Tuning a nanobody against a MIP18 family-like protein

The target is a MIP18 family-like domain-containing protein from Chloroflexota, possibly a single domain of it. Every structure and binding effect here is inferred by computation rather than observed.

Target sequence: MSLEATLREQILLRLVQVIDPETGVDVLRMQLVEDLEVDEATGTVSYRFRPSSPLCPLALSLATDIKHAIAGIPGVHQQHITVTNYVRAEDLTQIINQDEA

Starting nanobody: DVQLVESGGGLVQPGGSLRLSCAYSGSISSLSLLDWYRQAPGKERELVAGILMRGKDSADSTNYADSVKGRFTISRDSAKNTVYLQMNSLKPEDTAVYYCNALQSVRGRLEQYWGQGTQVTVSS

This is the structural model for those sequences.
């Protein structure tokens, strides 16, 4: 008997394919995505993006790749992202959520 | 598409000053991040300074790496579609290629653009 993957499981499967090019390790193993919450009924996904250092040169690229990977999943309708541990945390949080209502 | 072109790099003695320019063309949204990064030979590219632009003449948010605070200033001239990095009290460790980067949201998609870089060399 097989069960269909939940939206959360689909998100995790997509995120293991998002690779930090400097380490060669996926963003989940690097613990760059924290506190993932999924409301299956509304398709609302919330999480914290935590770069590995406050000056991470890939923070913008990784945040973008994570958001796009999740947005590509049927059933995801909006994301709410909080950036932490980054010198530009407040600014990146603003722009990455700009079009989320 | 957005294109970014850096200029203003060069050779300067320690203690000197340079002003880098990042001219941008194409459509830039009213809310955009525009950053300066640098990369010294054999080192990782690192964030130097950034500005969050909130449209025409609105207050901007700026941030700096600790290693440049008090010496570097990021600013913009919206009439010229240009962001500047004023670099004062330059040190040999500031020697690097300096890159301009922009991030914006266009119809729900995040788009990132890089310039080609401008060399800054601080040496006697």
């Amino acid at each position: 008997m097989s069960l269909e993957a939940t939206l959360r499981e689909q998100i995790l499967l997509r995120l293991v394919q998002v690779i930090d090019p400097e380490t060669g390790v996926d963003v989940l193993r690097m613990q760059l995505v924290e506190d993932l919450e999924v409301d299956e009924a509304t398709g609302t996904v919330s999480y914290r993006f935590r770069p590995s250092s406050p000056l991470c040169p890939l923070a913008l690229s990784l945040a973008t790749d994570i958001k796009h990977a999740i947005a590509g999943i049927p059933g995801v309708h909006q994301q709410h992202i909080t950036v932490t541990n980054y010198v530009r945390a407040e600014d990146l949080t603003q722009i990455i959520n700009q079009d989320e209502a | 598409d957005v294109q970014l072109v850096e200029s203003g790099g060069g050779l300067v003695q320690p203690g000197g000053s340079l002003r880098l320019s990042c001219a941008y063309s194409g459509s830039i949204s009213s809310l955009s991040l525009l950053d300066w990064y640098r990369q010294a030979p054999g080192k990782e590219r690192e964030l130097v300074a950034g500005i969050l632009m909130r449209g025409k003449d609105s207050a901007d948010s700026t941030n700096y790496a600790d290693s440049v605070k008090g010496r570097f200033t990021i600013s913009r001239d919206s009439a010229k579609n240009t962001v500047y990095l004023q670099m004062n009290s330059l040190k040999p460790e500031d020697t690097a290629v300096y890159y301009c980067n922009a991030l914006q949201s266009v119809r729900g998609r995040l788009e990132q653009y890089w310039g080609q870089g401008t060399q800054v060399t601080v040496s006697s």

Numbering runs sequentially along each chain, without an antibody scheme. The nanobody's CDR1 and CDR2 sit against the target's helical stretch from D91 to Q98, while CDR3 reaches target L60 through H68, as well as I96 and D99. The framework meets the target's loops at L55, P57 and R88, and binder D35 forms a salt bridge with that arginine. Each step makes substitutions in the parent sequence, the best design so far, and is compared with it.

1. The predicted annotation for L34M+Q112L is affinity-enhancing. In CDR3, L112 gives up glutamine's hydrogen bond to target S61 and rests against both L60 and S61, while M34 in CDR1 makes no lasting contact. Binder R107 and G108 gain backbone hydrogen bonds to target D99 and K67, respectively. Leucine plausibly suits the greasy L60, though the pairing leaves credit uncertain. Both substitutions enter the parent sequence.

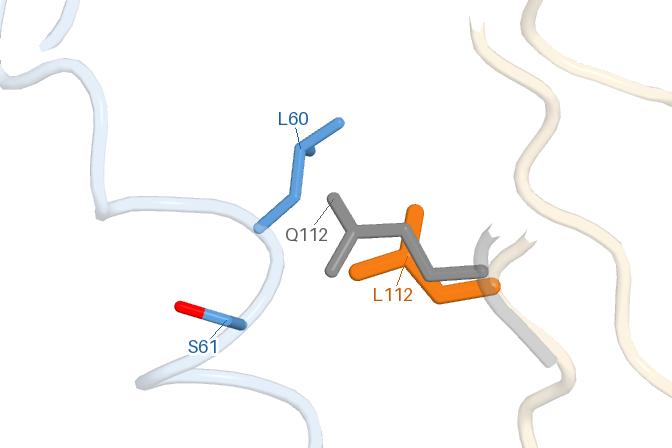
Q112L beside target L60 and S61, with the old side chain in gray, the new one in orange and target residues in blue. Throughout, dashed lines are the polar contacts of just the one model drawn; the discussion ignores those that don't recur across predictions.

2. Modeling suggests that with L33I+N101G the binder retains about the same affinity. Isoleucine in CDR1 keeps target D91 and I95 but trades R88 for L92, and glycine in CDR3 removes only a faint contact with target L60. Framework contacts appear at target P57 and L55, so gains and losses may cancel. The parent sequence stays.

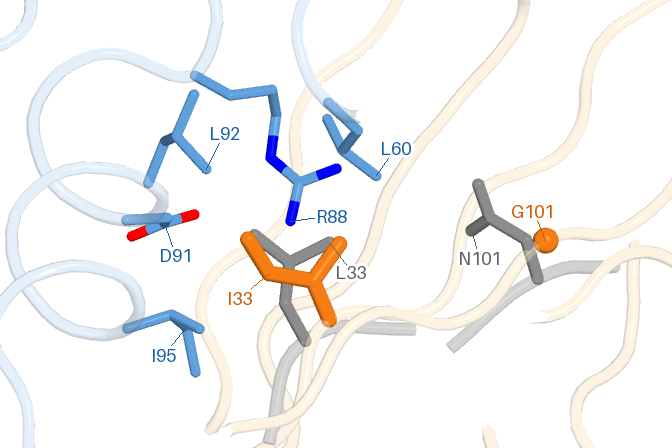
L33I+N101G with target L60, R88, D91, L92 and I95.

3. As far as predicted binding goes, S105T+L112F is strongly detrimental. In the parent sequence's CDR3, S105 hydrogen-bonds to target D99 and L112 lies against target L60 and S61. The variant cannot be placed reliably, so its contacts are unknown. Either the added methyl or the bulky ring could crowd the interface, and neither is kept.

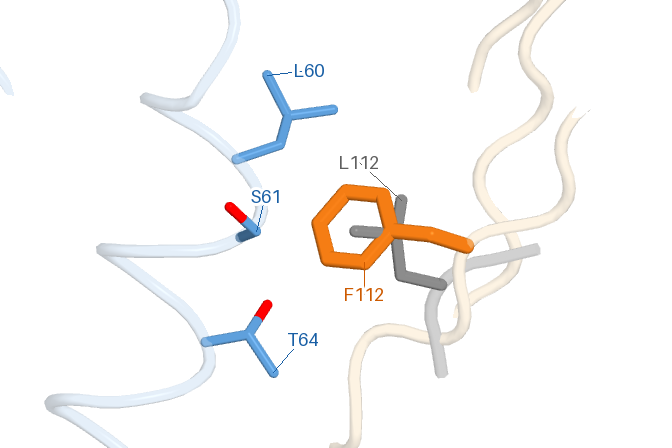
L112F with target L60, S61 and T64.

4. L33M earns a prediction of enhanced affinity. Methionine keeps leucine's contacts with target R88, D91 and I95 and adds L60 and L92. Its longer, unbranched side chain probably reaches hydrophobic surface that leucine and isoleucine cover less fully. As a lone substitution it can take the credit, and it joins the parent sequence.

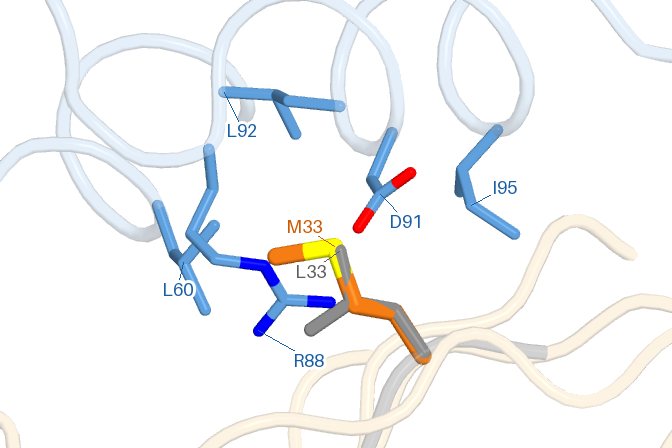
L33M with target L60, R88, D91, L92 and I95.

5. Upon G50I+I51L, modeling suggests, the binder loses much of its affinity. Both original CDR2 residues only graze target R88, and no dependable complex emerges for the variant. A side chain at position 50 may not fit where glycine does, although I51L could also contribute. The pair is dropped.

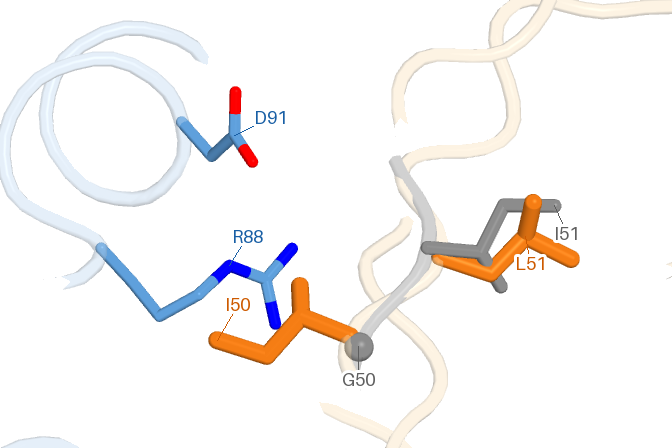
G50I+I51L laid onto the earlier design's pose, with target R88 and D91.

6. For binding the target, L52F is predicted to be detrimental. The CDR2 ring keeps target D91 and I95 and adds Q94, and binder R54 gains a salt bridge to D91. However, binder L31 and M33 lose target I95, and S105 loses its hydrogen bond to D99. The larger residue seems to displace its neighbors from the helix, and L52 stays.

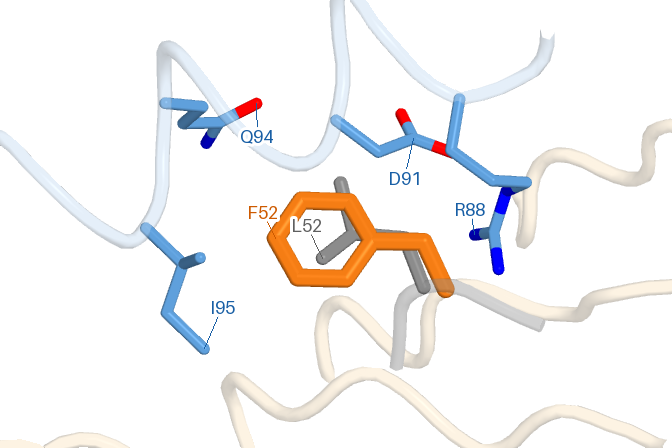
L52F with target R88, D91, Q94 and I95.

7. The computed annotation for D35S+R54P is sharply affinity-reducing. Serine cannot replace the salt bridge from CDR1's D35 to target R88. Proline may also strain CDR2, where R54 only brushes target D91 and Q94. With no trustworthy pose for the variant, both explanations remain possible, and the parent sequence stands.

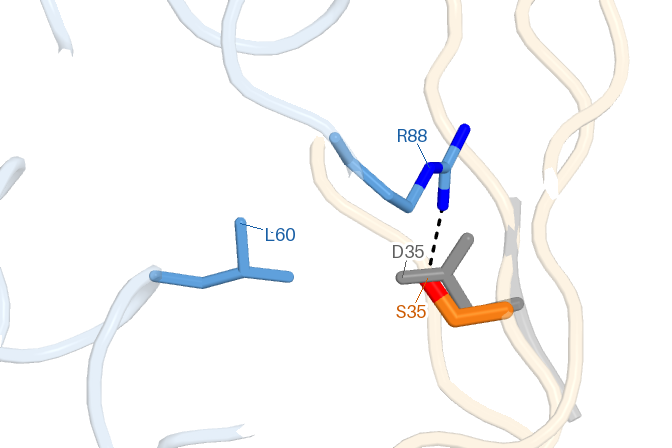
D35S with target L60 and R88.

8. Modeling indicates a large loss of affinity upon S32G+G50S. Binder S32 makes only glancing contact with target I95, as G50 does with R88, and the variant has no well-defined placement. Even serine may be too large at position 50, or glycine may loosen CDR1. Neither is carried forward.

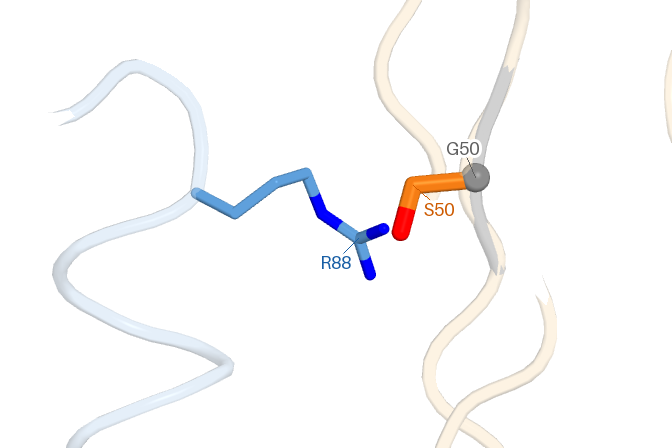
G50S laid onto the earlier design's pose, with target R88.

9. Where predicted binding is concerned, S105N is roughly neutral. Asparagine stays against target Q98 but hydrogen-bonds to the backbone of I95 instead of to D99. Binder R107 and G108 lose their backbone bonds to D99 too. The new bond may offset these losses, and the parent sequence keeps serine.

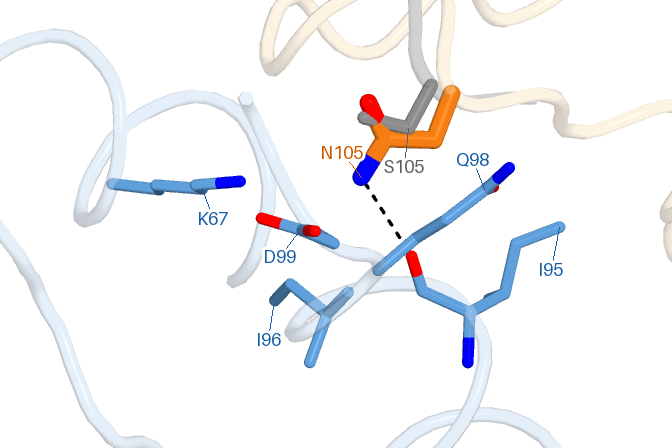
S105N with target K67, I95, I96, Q98 and D99.

10. L112Y comes out as strongly affinity-reducing in the prediction. Tyrosine leaves target L60 and lies against S61 and T64. Further along CDR3, S105 loses target Q98, and R107 and G108 lose their bonds to D99. Together with step 3, this suggests that an aromatic ring here unsettles the loop, so L112 remains.

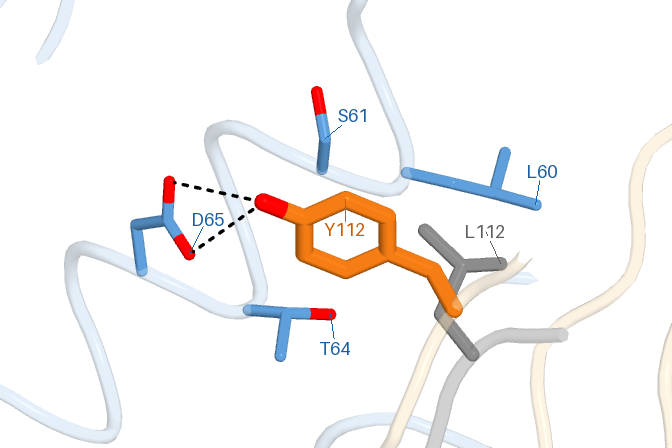
L112Y with target L60, S61, T64 and D65.

11. With G50Q+R54K, the modeled binder loses affinity heavily. The original residues make only marginal contacts, G50 with target R88 and R54 with D91 and Q94, and the variant's position is unresolved. Lysine preserves the charge, so suspicion falls on position 50, whose replacement again accompanies a steep loss. The pair is discarded.

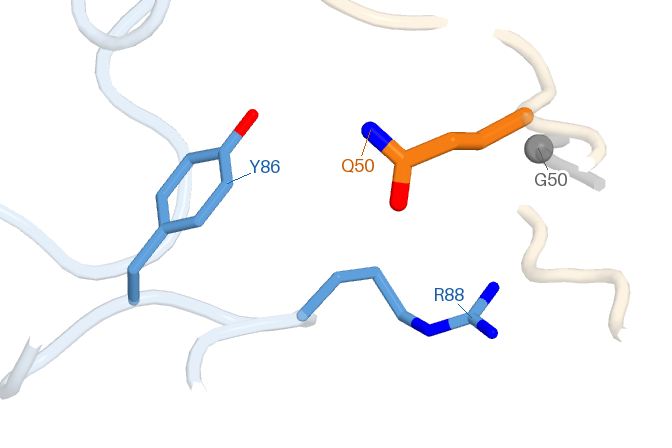
G50Q with target Y86 and R88.

12. As far as binding goes, L31K+L103F is expected to be beneficial. In CDR3, L103 touches target I95, whereas F103 also covers L60 and L92. In CDR1, lysine only skims target I95 and Q98, which leucine contacted more firmly. The ring's wider hydrophobic coverage is a plausible reason, but it is not tested alone. Both pass into the parent sequence.

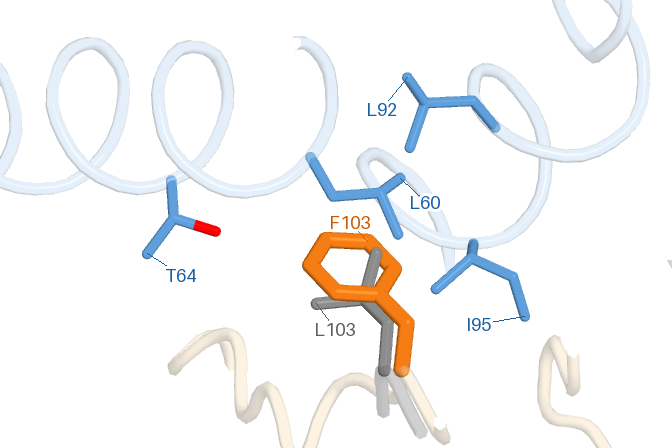
L103F with target L60, T64, L92 and I95.

13. On this updated parent sequence, the predicted annotation for S105N is affinity-neutral. Asparagine bonds to the backbone of target I95 and I96, replacing serine's bonds to Q98 and D99. Binder R107 and G108 release D99, and R109 leaves target H68, while framework Y37 and L47 gain contacts with the target's loops. This looks like another even exchange, and S105 stays.

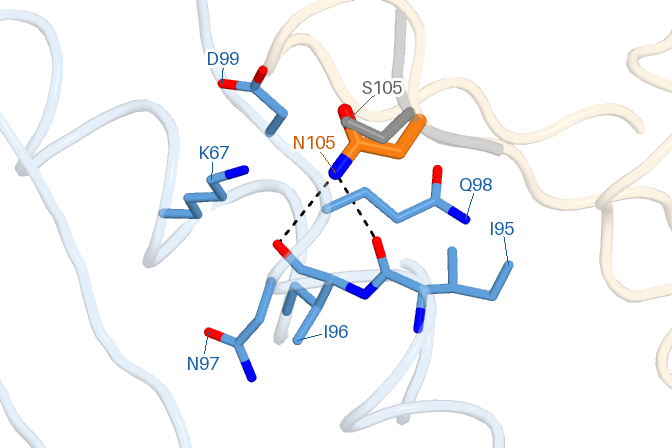
S105N with target K67, I95, I96, N97, Q98 and D99.

14. Modeling suggests that affinity is largely retained upon M53R+F103L. Leucine keeps target I95 but gives up L60 and L92, and arginine in CDR2 adds a faint contact with Q94. Binder Y37, L47 and I51 gain contacts with target Y86, V87 and R88, respectively. These may compensate, but the result cautions against treating F103 as essential. The parent sequence is unchanged.

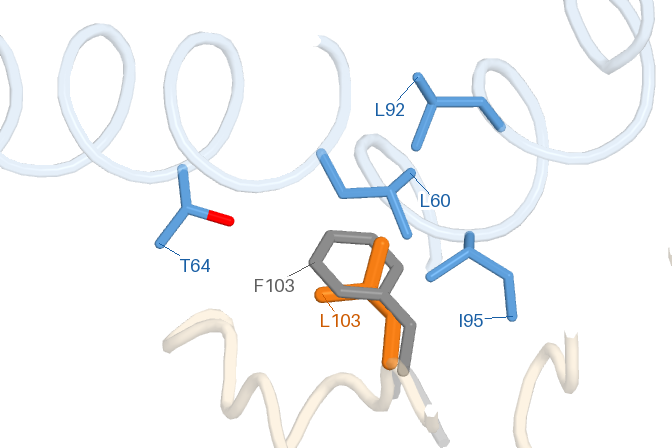
F103L with target L60, T64, L92 and I95.

15. In terms of predicted binding, S32V+G55R is beneficial. Valine in CDR1 grazes target I95 just as serine did, and position 55 in CDR2 has no stable contact before or after. Elsewhere, binder K31 settles against target I95, D35 against R88 and Y37 against P57. The substituted residues' own contacts do not explain the gain, which may reflect loop shape. Both join the parent sequence.

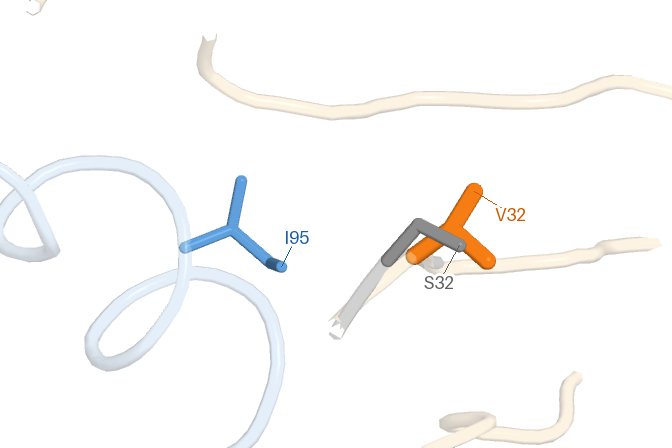
S32V with target I95.

16. R109K is annotated as affinity-neutral by prediction. Lysine in CDR3 lies against target H68 as arginine does, so either long, basic side chain appears to serve. The parent sequence keeps R109.

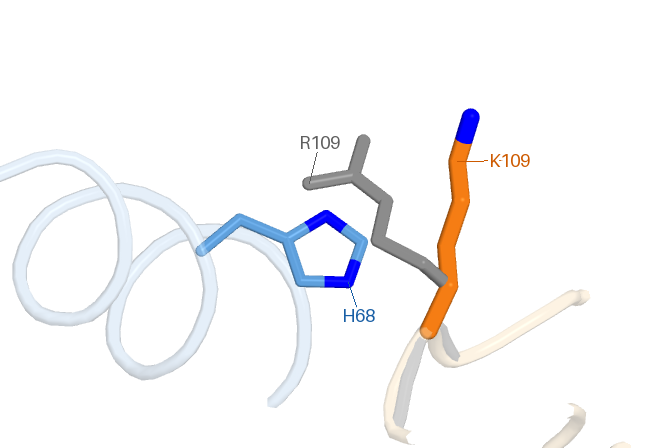
R109K with target H68.

17. Upon L52I+R54Y, the binder is modeled to lose affinity. Isoleucine keeps target D91 and I95, and tyrosine preserves the hydrogen bond to Q94. Binder K31 and S105 gain contacts with target Q98, but D35 fits less closely against R88, and Y37 and R45 lose P57. The binder may shift away from the target's loops, though neither substitution can be singled out. Both are rejected.

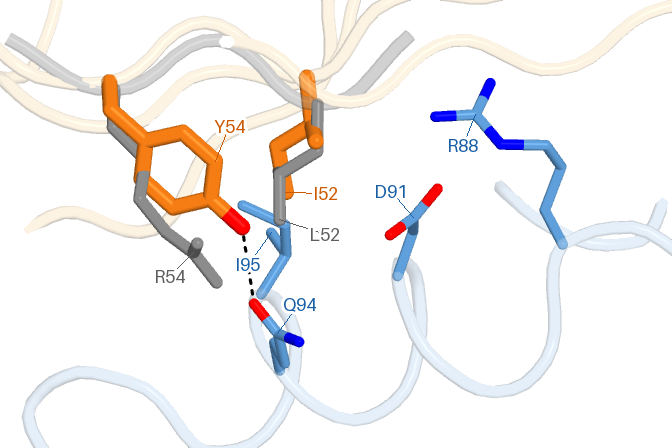
L52I+R54Y with target R88, D91, Q94 and I95.

The best design is the one from step 15, carrying L31K+S32V+L33M+L34M+G55R+L103F+Q112L. It is predicted to bind far better than the starting nanobody, with a confidently modeled interface.

Final sequence: DVQLVESGGGLVQPGGSLRLSCAYSGSISSKVMMDWYRQAPGKERELVAGILMRRKDSADSTNYADSVKGRFTISRDSAKNTVYLQMNSLKPEDTAVYYCNAFQSVRGRLELYWGQGTQVTVSS

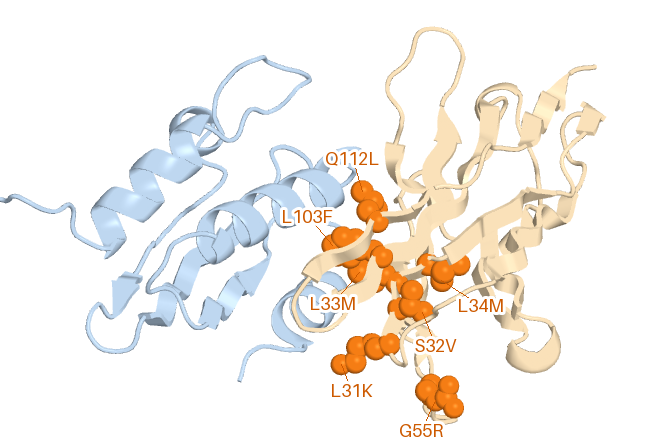
The final complex, with the target in pale blue, the binder in pale orange and side chains that differ from the start as orange spheres.

So what does this target want? The predictions favor well-fitted hydrophobic side chains over its L60, L92, I95 and I96. Methionine at binder position 33 has the clearest support, along with leucine at 52 and 112. Phenylalanine at 103 covers this patch broadly, though leucine may do comparably, and binder L110 extends the contact to target T64 and K67.

Around that core, the favored designs keep an acidic D35 facing target R88 and framework contacts with target L55, P57, Y86 and V87. Binder position 105 accepts a small hydrogen-bonding residue, serine or asparagine, and 109 takes arginine or lysine against target H68.

The predictions argue against phenylalanine at binder position 52 and aromatic rings at 112, where extra bulk seems to cost contacts elsewhere. They also favor keeping G50 and the D35 salt bridge, although those positions were only ever changed alongside another substitution.